The target is an Asp23/Gls24 family envelope stress response protein from Pseudonocardiaceae: MTTALPALVDRGRTTVADRVVSRVAQAAAAEDQDVVSAKTNARVNGTTTALEVRVGLRYPAPVGTATERLRGHLIERVEHLTGMSVSQVDISVTALTTDRKEHRRVQ

The starting design is a 76-residue minibinder: MVTFEVFADGGDLVLRHELWIRGDEEVAVIQFRYEGLRAAARSEEQVREYMRAIRAKGRAQMPHMLELHDFAEAAQ

Co-folded model of the target and the binder:
């Protein structure tokens, strides 16, 4: 008789560590060209996650536009890479700086 | 480094991926729990058959786990 997993096995539960989600979110934030610094935290509850992000943006980034673009980007990347559903993204802009972000480590 | 193991935990079987992300002091875990699967097995042989299938799934997931690990390390 085949040893294929029963249908119940297809419905197993996945858990993802907060650290994985937080690291993905931080890397995703760094992809935004207006973001010069980011610090992230994630809270995971079952298959959902809530993100807290503290960012420095380049001056004179349009803060409202930049944060809404960042929110969408974070949701898309985190959901795509981790499979989690993002329930909340709290973005705090802690600095506006004239210093350009150093060249990205991938060029 | 990315590794995984498959083990029994009471009536469940568990696939546990461990992501050792450079800069972290603790391993990051992604875990898939097959609730009640061990308890539902008819025999020890069937448990071993289930675990074999779950290990195959763990191997198939490795490319995705490596991609996730590499992206997470880019955050530095």
């Amino acid at each position: 008789m085949t040893t294929a997993l029963p249908a119940l096995v297809d419905r197993g539960r996945t858990t993802v560590a907060d650290r994985v989600v937080s690291r993905v979110a931080q890397a995703a934030a760094a992809e935004d060209q207006d973001v010069v610094s980011a610090k992230t935290n994630a809270r995971v509850n079952g298959t959902t996650t809530a993100l807290e992000v503290r960012v420095g943006l380049r001056y004179p980034a349009p803060v409202g536009t930049a944060t809404e673009r960042l929110r969408g980007h974070l949701i898309e990347r985190v959901e795509h890479l981790t499979g989690m559903s993002v329930s909340q993204v709290d973005i705090s802009v802690t600095a506006l700086t004239t210093d350009r972000k150093e060249h990205r480590r991938v060029q | 480094m990315v590794t995984f193991e498959v083990f029994a935990d009471g009536g469940d079987l568990v696939l546990r991926h461990e992501l050792w992300i450079r800069g972290d002091e603790e391993v990051a875990v992604i875990q898939f729990r097959y609730e009640g699967l061990r308890a539902a097995a008819r025999s020890e042989e069937q448990v071993r058959e289930y675990m074999r299938a779950i290990r195959a799934k763990g191997r198939a997931q490795m490319p995705h786990m490596l991609e996730l690990h590499d992206f997470a390390e880019a955050a530095q």

The site on the target begins near its N-terminus, where Leu5, Leu8 and Val9 lie in a helical stretch. A short strand follows, from Arg13 to Val16, and then a helical surface that mixes charged Arg19 and Arg23 with nonpolar Val20, Val24, Ala27 and Leu81. All structures and binding effects here are computed predictions, with no experimental measurements behind them. Each design makes one swap in the best binder so far, the incumbent, and is compared with it.

The first design changes glutamine 31 to glutamate, in the binder's third strand, and predicted stability stays about level. The swap adds negative charge with little change in shape. Neither version can be placed reliably on the target, so there are no contacts to interpret.

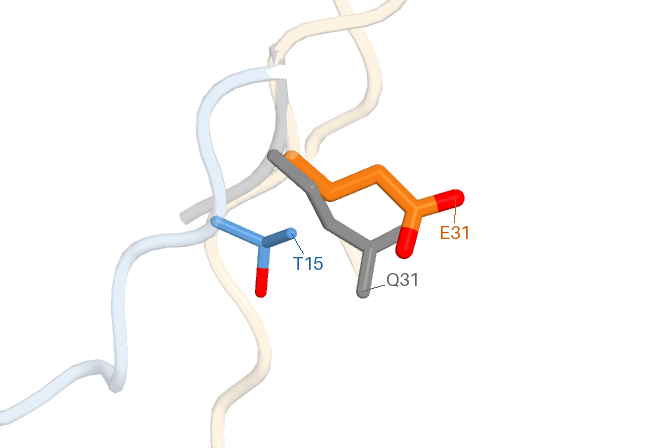
Glutamine 31 to glutamate near target Thr15, with the old side chain in gray, the new one in orange and the target in blue. Dashes in these pictures mark polar contacts in a single prediction; the discussion ignores those that don't recur across predictions.

Swapping leucine 68 to asparagine, in the binder's helix, is predicted to destabilize the complex. The docking is again uncertain for both versions. Asparagine is polar and a poorer helix former than leucine, either of which might matter. The starting design remains the incumbent.

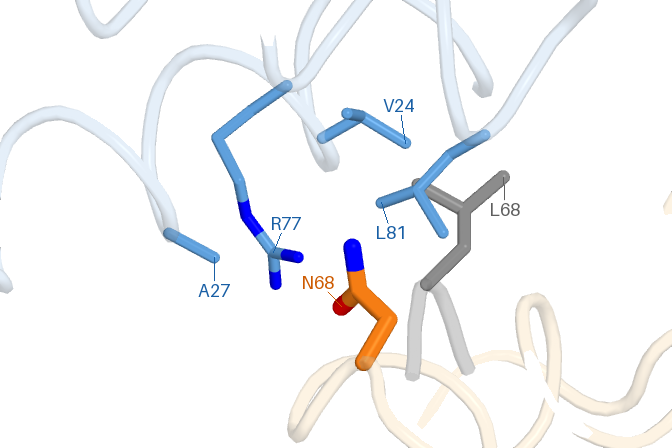
Leucine 68 to asparagine, with the old binder laid onto the new pose, near target Val24, Ala27, Arg77 and Leu81.

One helical turn along, alanine 72 to isoleucine is predicted to stabilize the complex greatly. The binder now has a well-defined position, with Ile72 resting against target Arg23 and Val24. The larger nonpolar side chain probably fills space that alanine's methyl group cannot reach. This design becomes the incumbent.

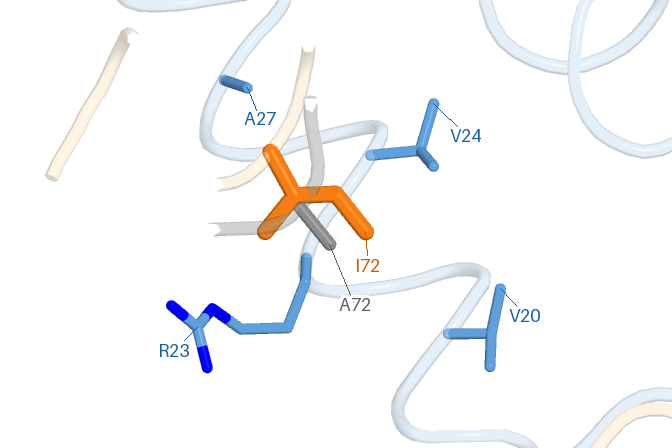
Alanine 72 to isoleucine, with target Val20, Arg23, Val24 and Ala27.

In the third strand, alanine 28 to tryptophan brings a large predicted destabilization. Ala28 only grazes target Arg19 and Val20, and with tryptophan the binder no longer docks convincingly. A light contact need not mean spare room, and the indole ring is probably too big for this spot.

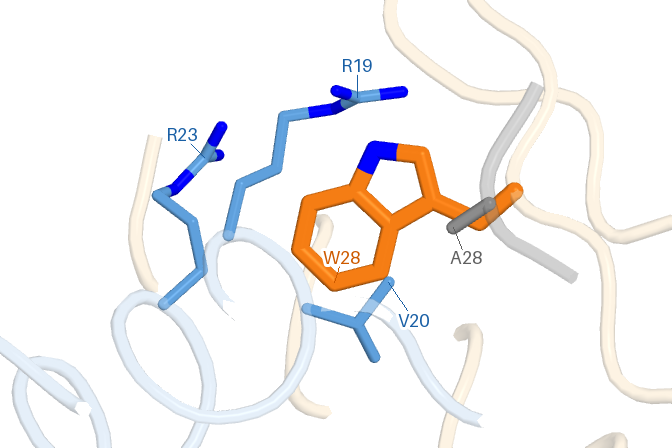
Alanine 28 to tryptophan beside target Arg19, Val20 and Arg23.

Changing leucine 68 to valine leaves the modelled complex about as stable as before. Both side chains lean on target Leu81, so a smaller nonpolar residue appears able to do the same job. The incumbent keeps its leucine.

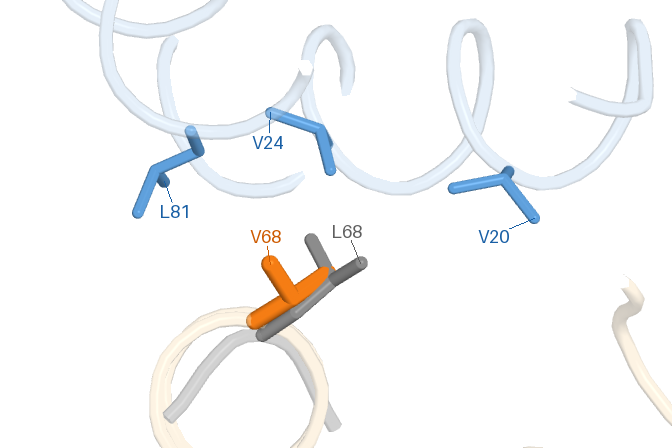
Leucine 68 to valine, shown with target Val20, Val24 and Leu81.

Arginine 33 to histidine, in the third strand, is also predicted to be neutral. Either residue makes a backbone hydrogen bond to the backbone of target Arg13, as paired strands do. Histidine adds packing against target Arg13 and Thr15 and a hydrogen bond to Thr15, but these bring no clear benefit, and the swap is not kept.

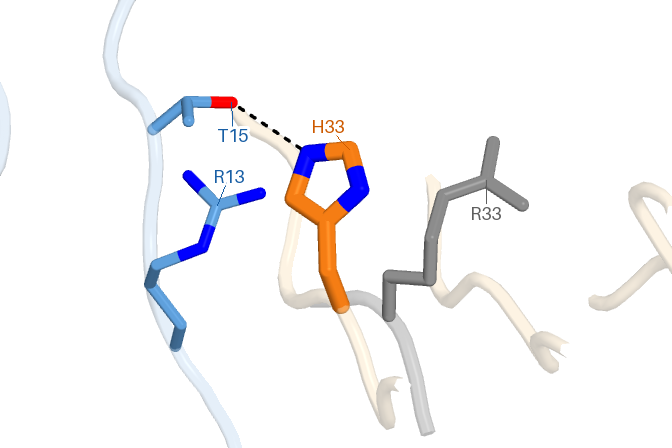
Arginine 33 to histidine alongside target Arg13 and Thr15.

The next design takes alanine 28 to asparagine and is predicted to destabilize the complex severely. In place of alanine's faint contacts, asparagine hydrogen bonds to target Arg19 and presses against Val20, so the contacts alone do not explain the loss. Taken with the tryptophan result, it suggests that this position has little tolerance for anything larger than alanine.

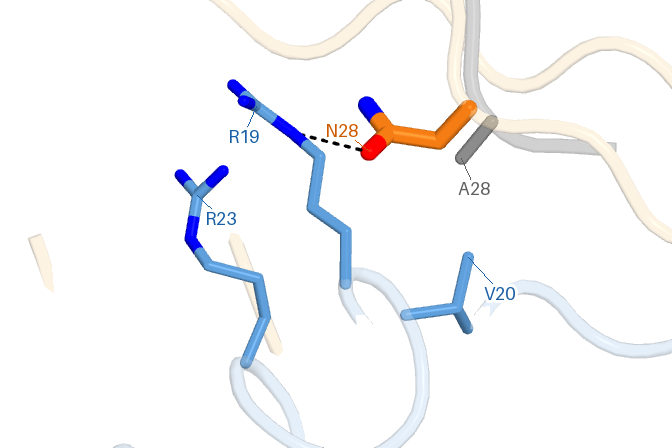
Alanine 28 to asparagine near target Arg19, Val20 and Arg23.

In the helix, histidine 64 to serine strongly destabilizes the predicted complex. His64 lies against target Leu81 and hydrogen bonds to its backbone, whereas the serine design has no dependable placement. Serine can form hydrogen bonds too, but it is probably too short to span this gap or replace the ring's packing.

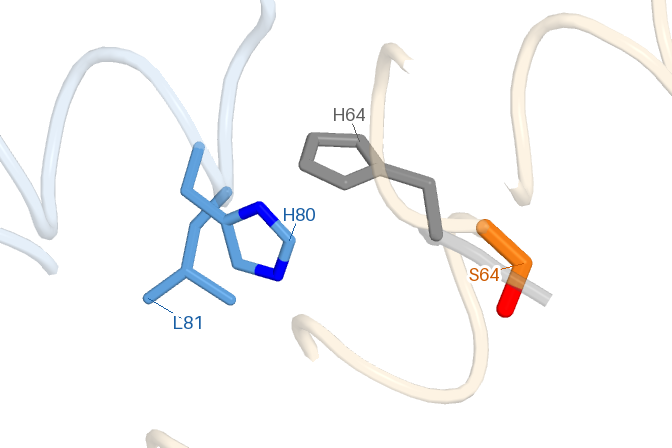
Histidine 64 to serine, with target His80 and Leu81.

Swapping glutamine 31 to glycine is expected to destabilize the complex. The backbone pairing with target Thr15 survives, and the glycine backbone even gains a hydrogen bond to that residue. The cost may lie within the binder, since glycine is flexible and generally supports a strand poorly. Gln31 stays.

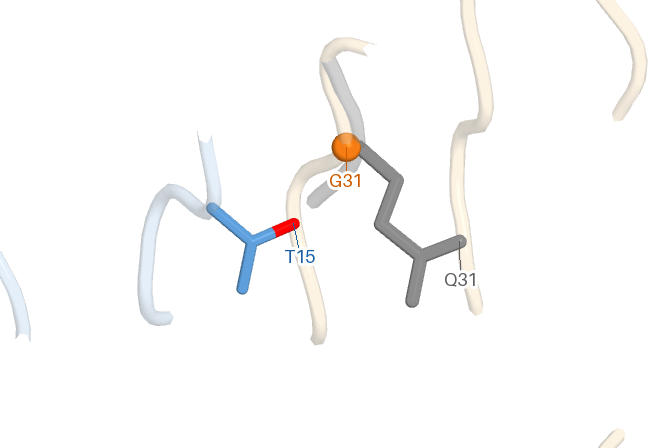
Glutamine 31 to glycine next to target Thr15.

At the neighboring strand position, phenylalanine 32 to threonine gives a large predicted stabilization. The phenyl ring lies across target Gly12, Arg13 and Thr14, while threonine keeps the Gly12 contact and hydrogen bonds to Thr14. Threonine favors strands, and its small, polar side chain plausibly suits this spot better than a ring. Although binder Ala53 loses touch with target Leu5, this is the new incumbent, carrying both Thr32 and Ile72.

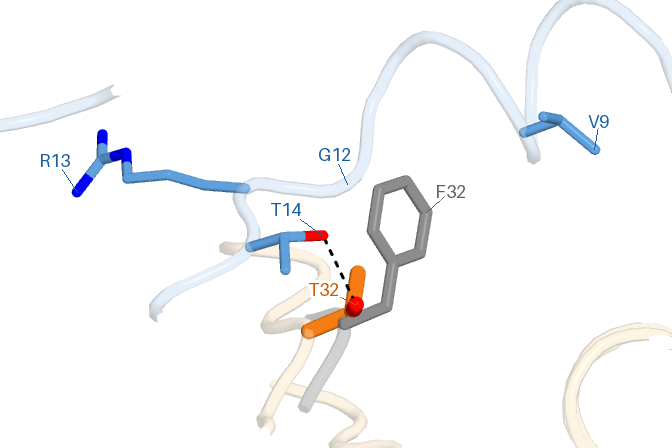
Phenylalanine 32 to threonine among target Val9, Gly12, Arg13 and Thr14.

From there, threonine 32 to tryptophan is predicted to destabilize the complex sharply. Tryptophan touches target Gly12 and Thr14 but gives up threonine's hydrogen bond, and a new one from the backbone of binder Gln31 to Thr14 does not make up for the change. Both aromatic residues fare much worse here than threonine, which points to a preference for its compact shape, its hydroxyl or both.

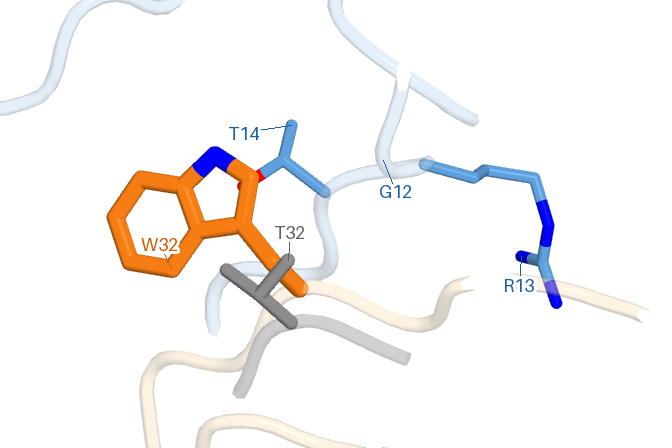
Threonine 32 to tryptophan, with target Gly12, Arg13 and Thr14.

Back on the helix, isoleucine 72 to asparagine greatly destabilizes the modelled complex. Asparagine still meets target Arg23 but trades Val24 for Val20. Elsewhere, binder Glu26 loses its salt bridge with target Arg19, and binder Ile30 and Ala75 part from target Val20 and Ala27, respectively. A polar amide on this largely nonpolar patch seems to unsettle the wider interface.

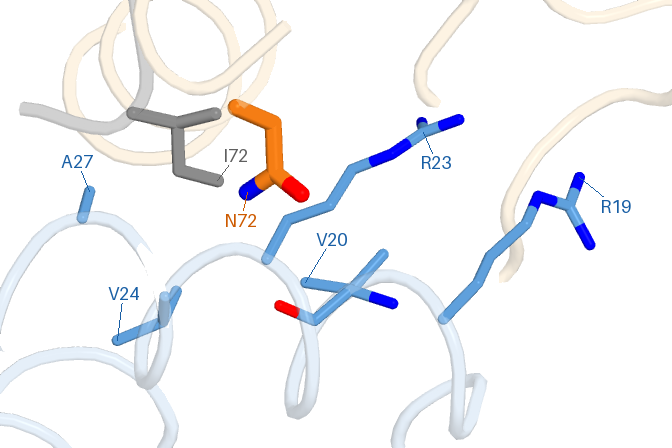
Isoleucine 72 to asparagine near target Arg19, Val20, Arg23, Val24 and Ala27.

Leucine 37 to isoleucine, in a binder loop, makes no appreciable difference to predicted stability. Both isomers sit against target Leu8. New contacts appear between binder Thr32 and target Arg13 and between binder Ile54 and target Val9, but without a clear gain the incumbent stands.

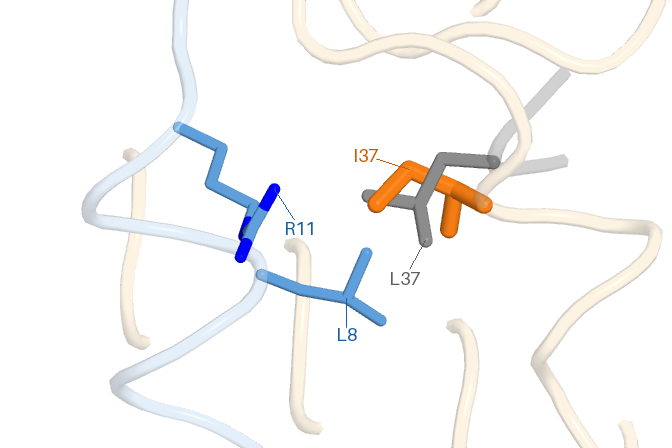
Leucine 37 to isoleucine beside target Leu8 and Arg11.

With arginine 33 to tryptophan, the prediction is a heavily destabilized complex. Arg33 pairs through its backbone with target Arg13, while the tryptophan design cannot be positioned with any certainty. Since histidine is tolerated, losing arginine is unlikely to be the cause. More probably, the bulky indole interferes with the pairing of the strands.

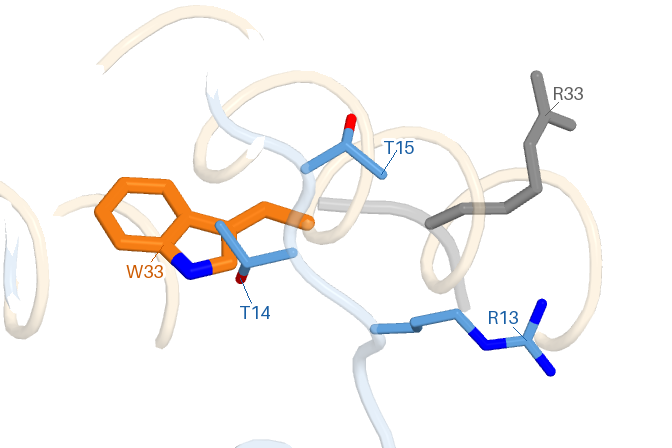
Arginine 33 to tryptophan, with the variant laid onto the earlier design's pose, near target Arg13, Thr14 and Thr15.

Changing aspartate 24 to glutamate, in another loop, is predicted neither to stabilize nor to destabilize the complex. Both acids form salt bridges with target Arg19 and Arg23, and the longer glutamate also lies along Arg23. The shared negative charge may matter more than reach. Asp24 is retained.

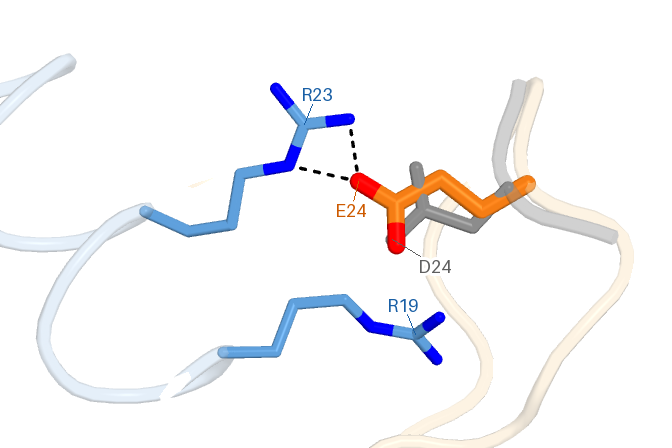
Aspartate 24 to glutamate, with target Arg19 and Arg23.

Swapping leucine 68 to isoleucine is predicted to stabilize the complex. In the incumbent, Leu68 touches target Val20 and Leu81, whereas isoleucine touches only Leu81. Meanwhile, binder Ala28 settles against target Arg19, and the backbone of binder Glu26 loses a hydrogen bond to that arginine. These shifts offer no obvious explanation, though isoleucine's shape may seat the helix better than leucine or valine does. Ile68 joins Thr32 and Ile72 in the incumbent.

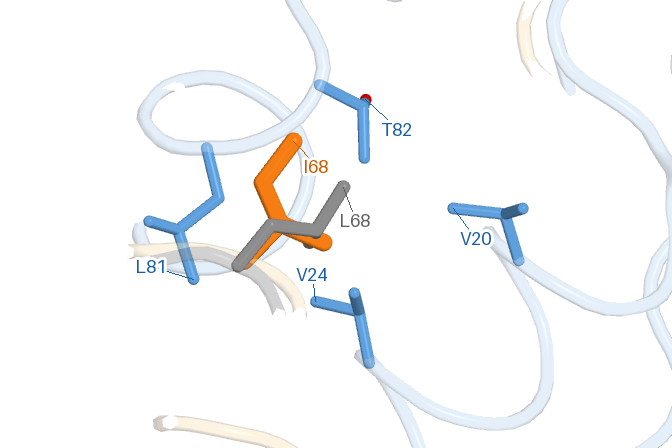
Leucine 68 to isoleucine among target Val20, Val24, Leu81 and Thr82.

Earlier in the helix, tyrosine 50 to leucine leaves computed stability essentially unchanged. Tyrosine reaches target Leu5 and Leu8, and leucine only Leu5, while a salt bridge forms between binder Lys57 and target Asp10. The loss and gain may offset each other, and Tyr50 stays.

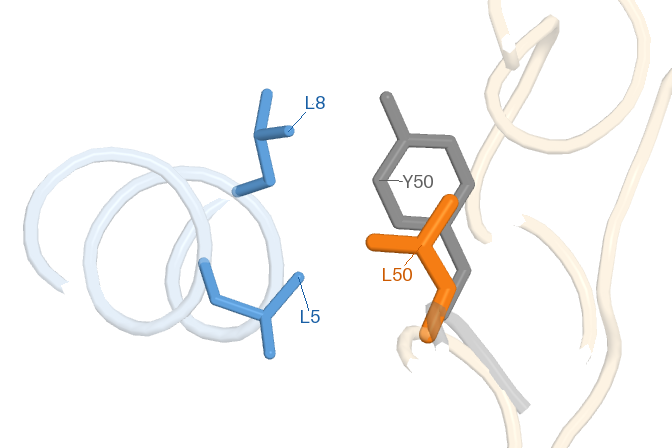
Tyrosine 50 to leucine near target Leu5 and Leu8.

Glutamine 31 to glutamate, now made in the current incumbent, is again predicted to be neutral. This time the contacts can be read, and both residues pair backbone to backbone with target Thr15. That interaction does not involve the side chain, which may be why the added charge matters so little. The swap is not carried forward.

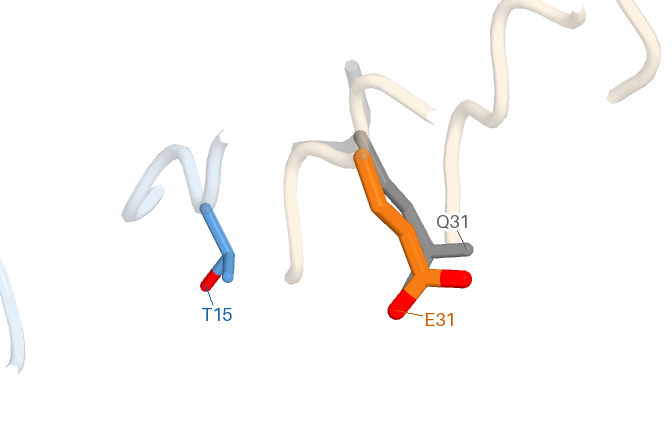
Glutamine 31 to glutamate, shown with target Thr15.

In the helix, phenylalanine 71 to asparagine is predicted to destabilize the complex. The ring nestles among target Val24, Ala27, Ala28, Glu31, Arg77 and Leu81, and asparagine retains only Leu81. A small polar side chain presumably leaves much of this surface uncovered, and the incumbent keeps Phe71.

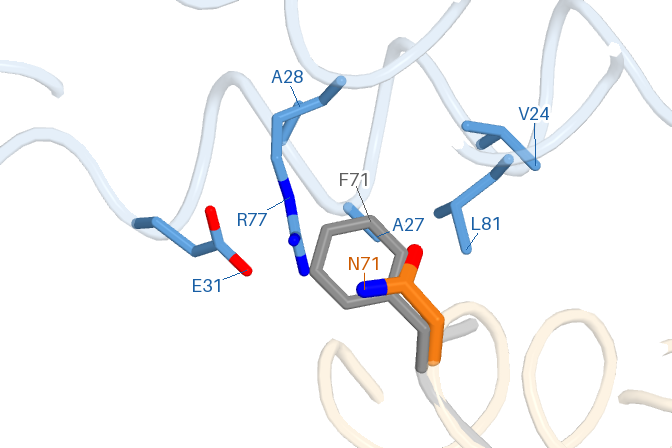
Phenylalanine 71 to asparagine, with target Val24, Ala27, Ala28, Glu31, Arg77 and Leu81.

The best design overall combines phenylalanine 32 to threonine, leucine 68 to isoleucine and alanine 72 to isoleucine. Its interface is modelled with confidence, and its complex is predicted to be far more stable than that of the starting design.

Its sequence is: MVTFEVFADGGDLVLRHELWIRGDEEVAVIQTRYEGLRAAARSEEQVREYMRAIRAKGRAQMPHMLEIHDFIEAAQ

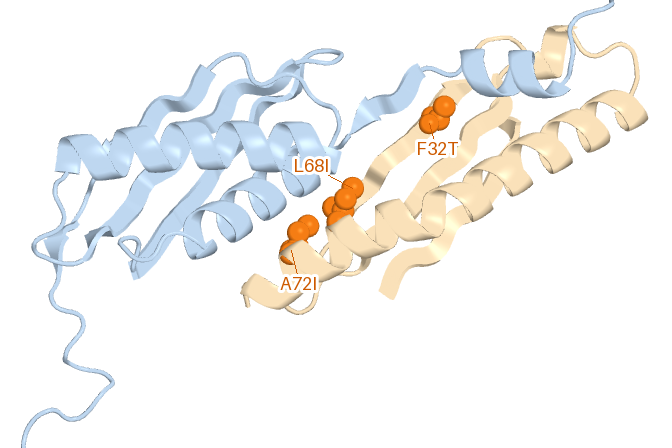
The whole final complex, with the target in pale blue, the binder in pale orange and the side chains that differ from the start as orange spheres.

Against this target, the predictions favor a binder that offers a nonpolar helix face together with a pairing strand. On the helix, they favor isoleucine at 72 against target Arg23 and Val24, and a broad hydrophobic side chain such as phenylalanine at 71. Beside target Leu81, position 68 does best with isoleucine among the residues tried, and histidine at 64 supplies both packing and a hydrogen bond. Small polar residues fare poorly at all of these positions.

On the strand, binder residues 29, 31 and 33 pair through their backbones with target Ala17, Thr15 and Arg13. Position 31 accepts glutamine or glutamate, and 33 accepts arginine or histidine, but glycine at 31 and tryptophan at 33 are disfavored. Position 32 does best with a compact threonine that hydrogen bonds to target Thr14, and much worse with phenylalanine or tryptophan. Position 28 is best kept as small as alanine.

Around these elements, the predictions allow more latitude. Either acid at binder position 24 can meet target Arg19 and Arg23, while leucine or isoleucine at 37 and tyrosine or leucine at 50 serve about equally well against the target's N-terminal leucines.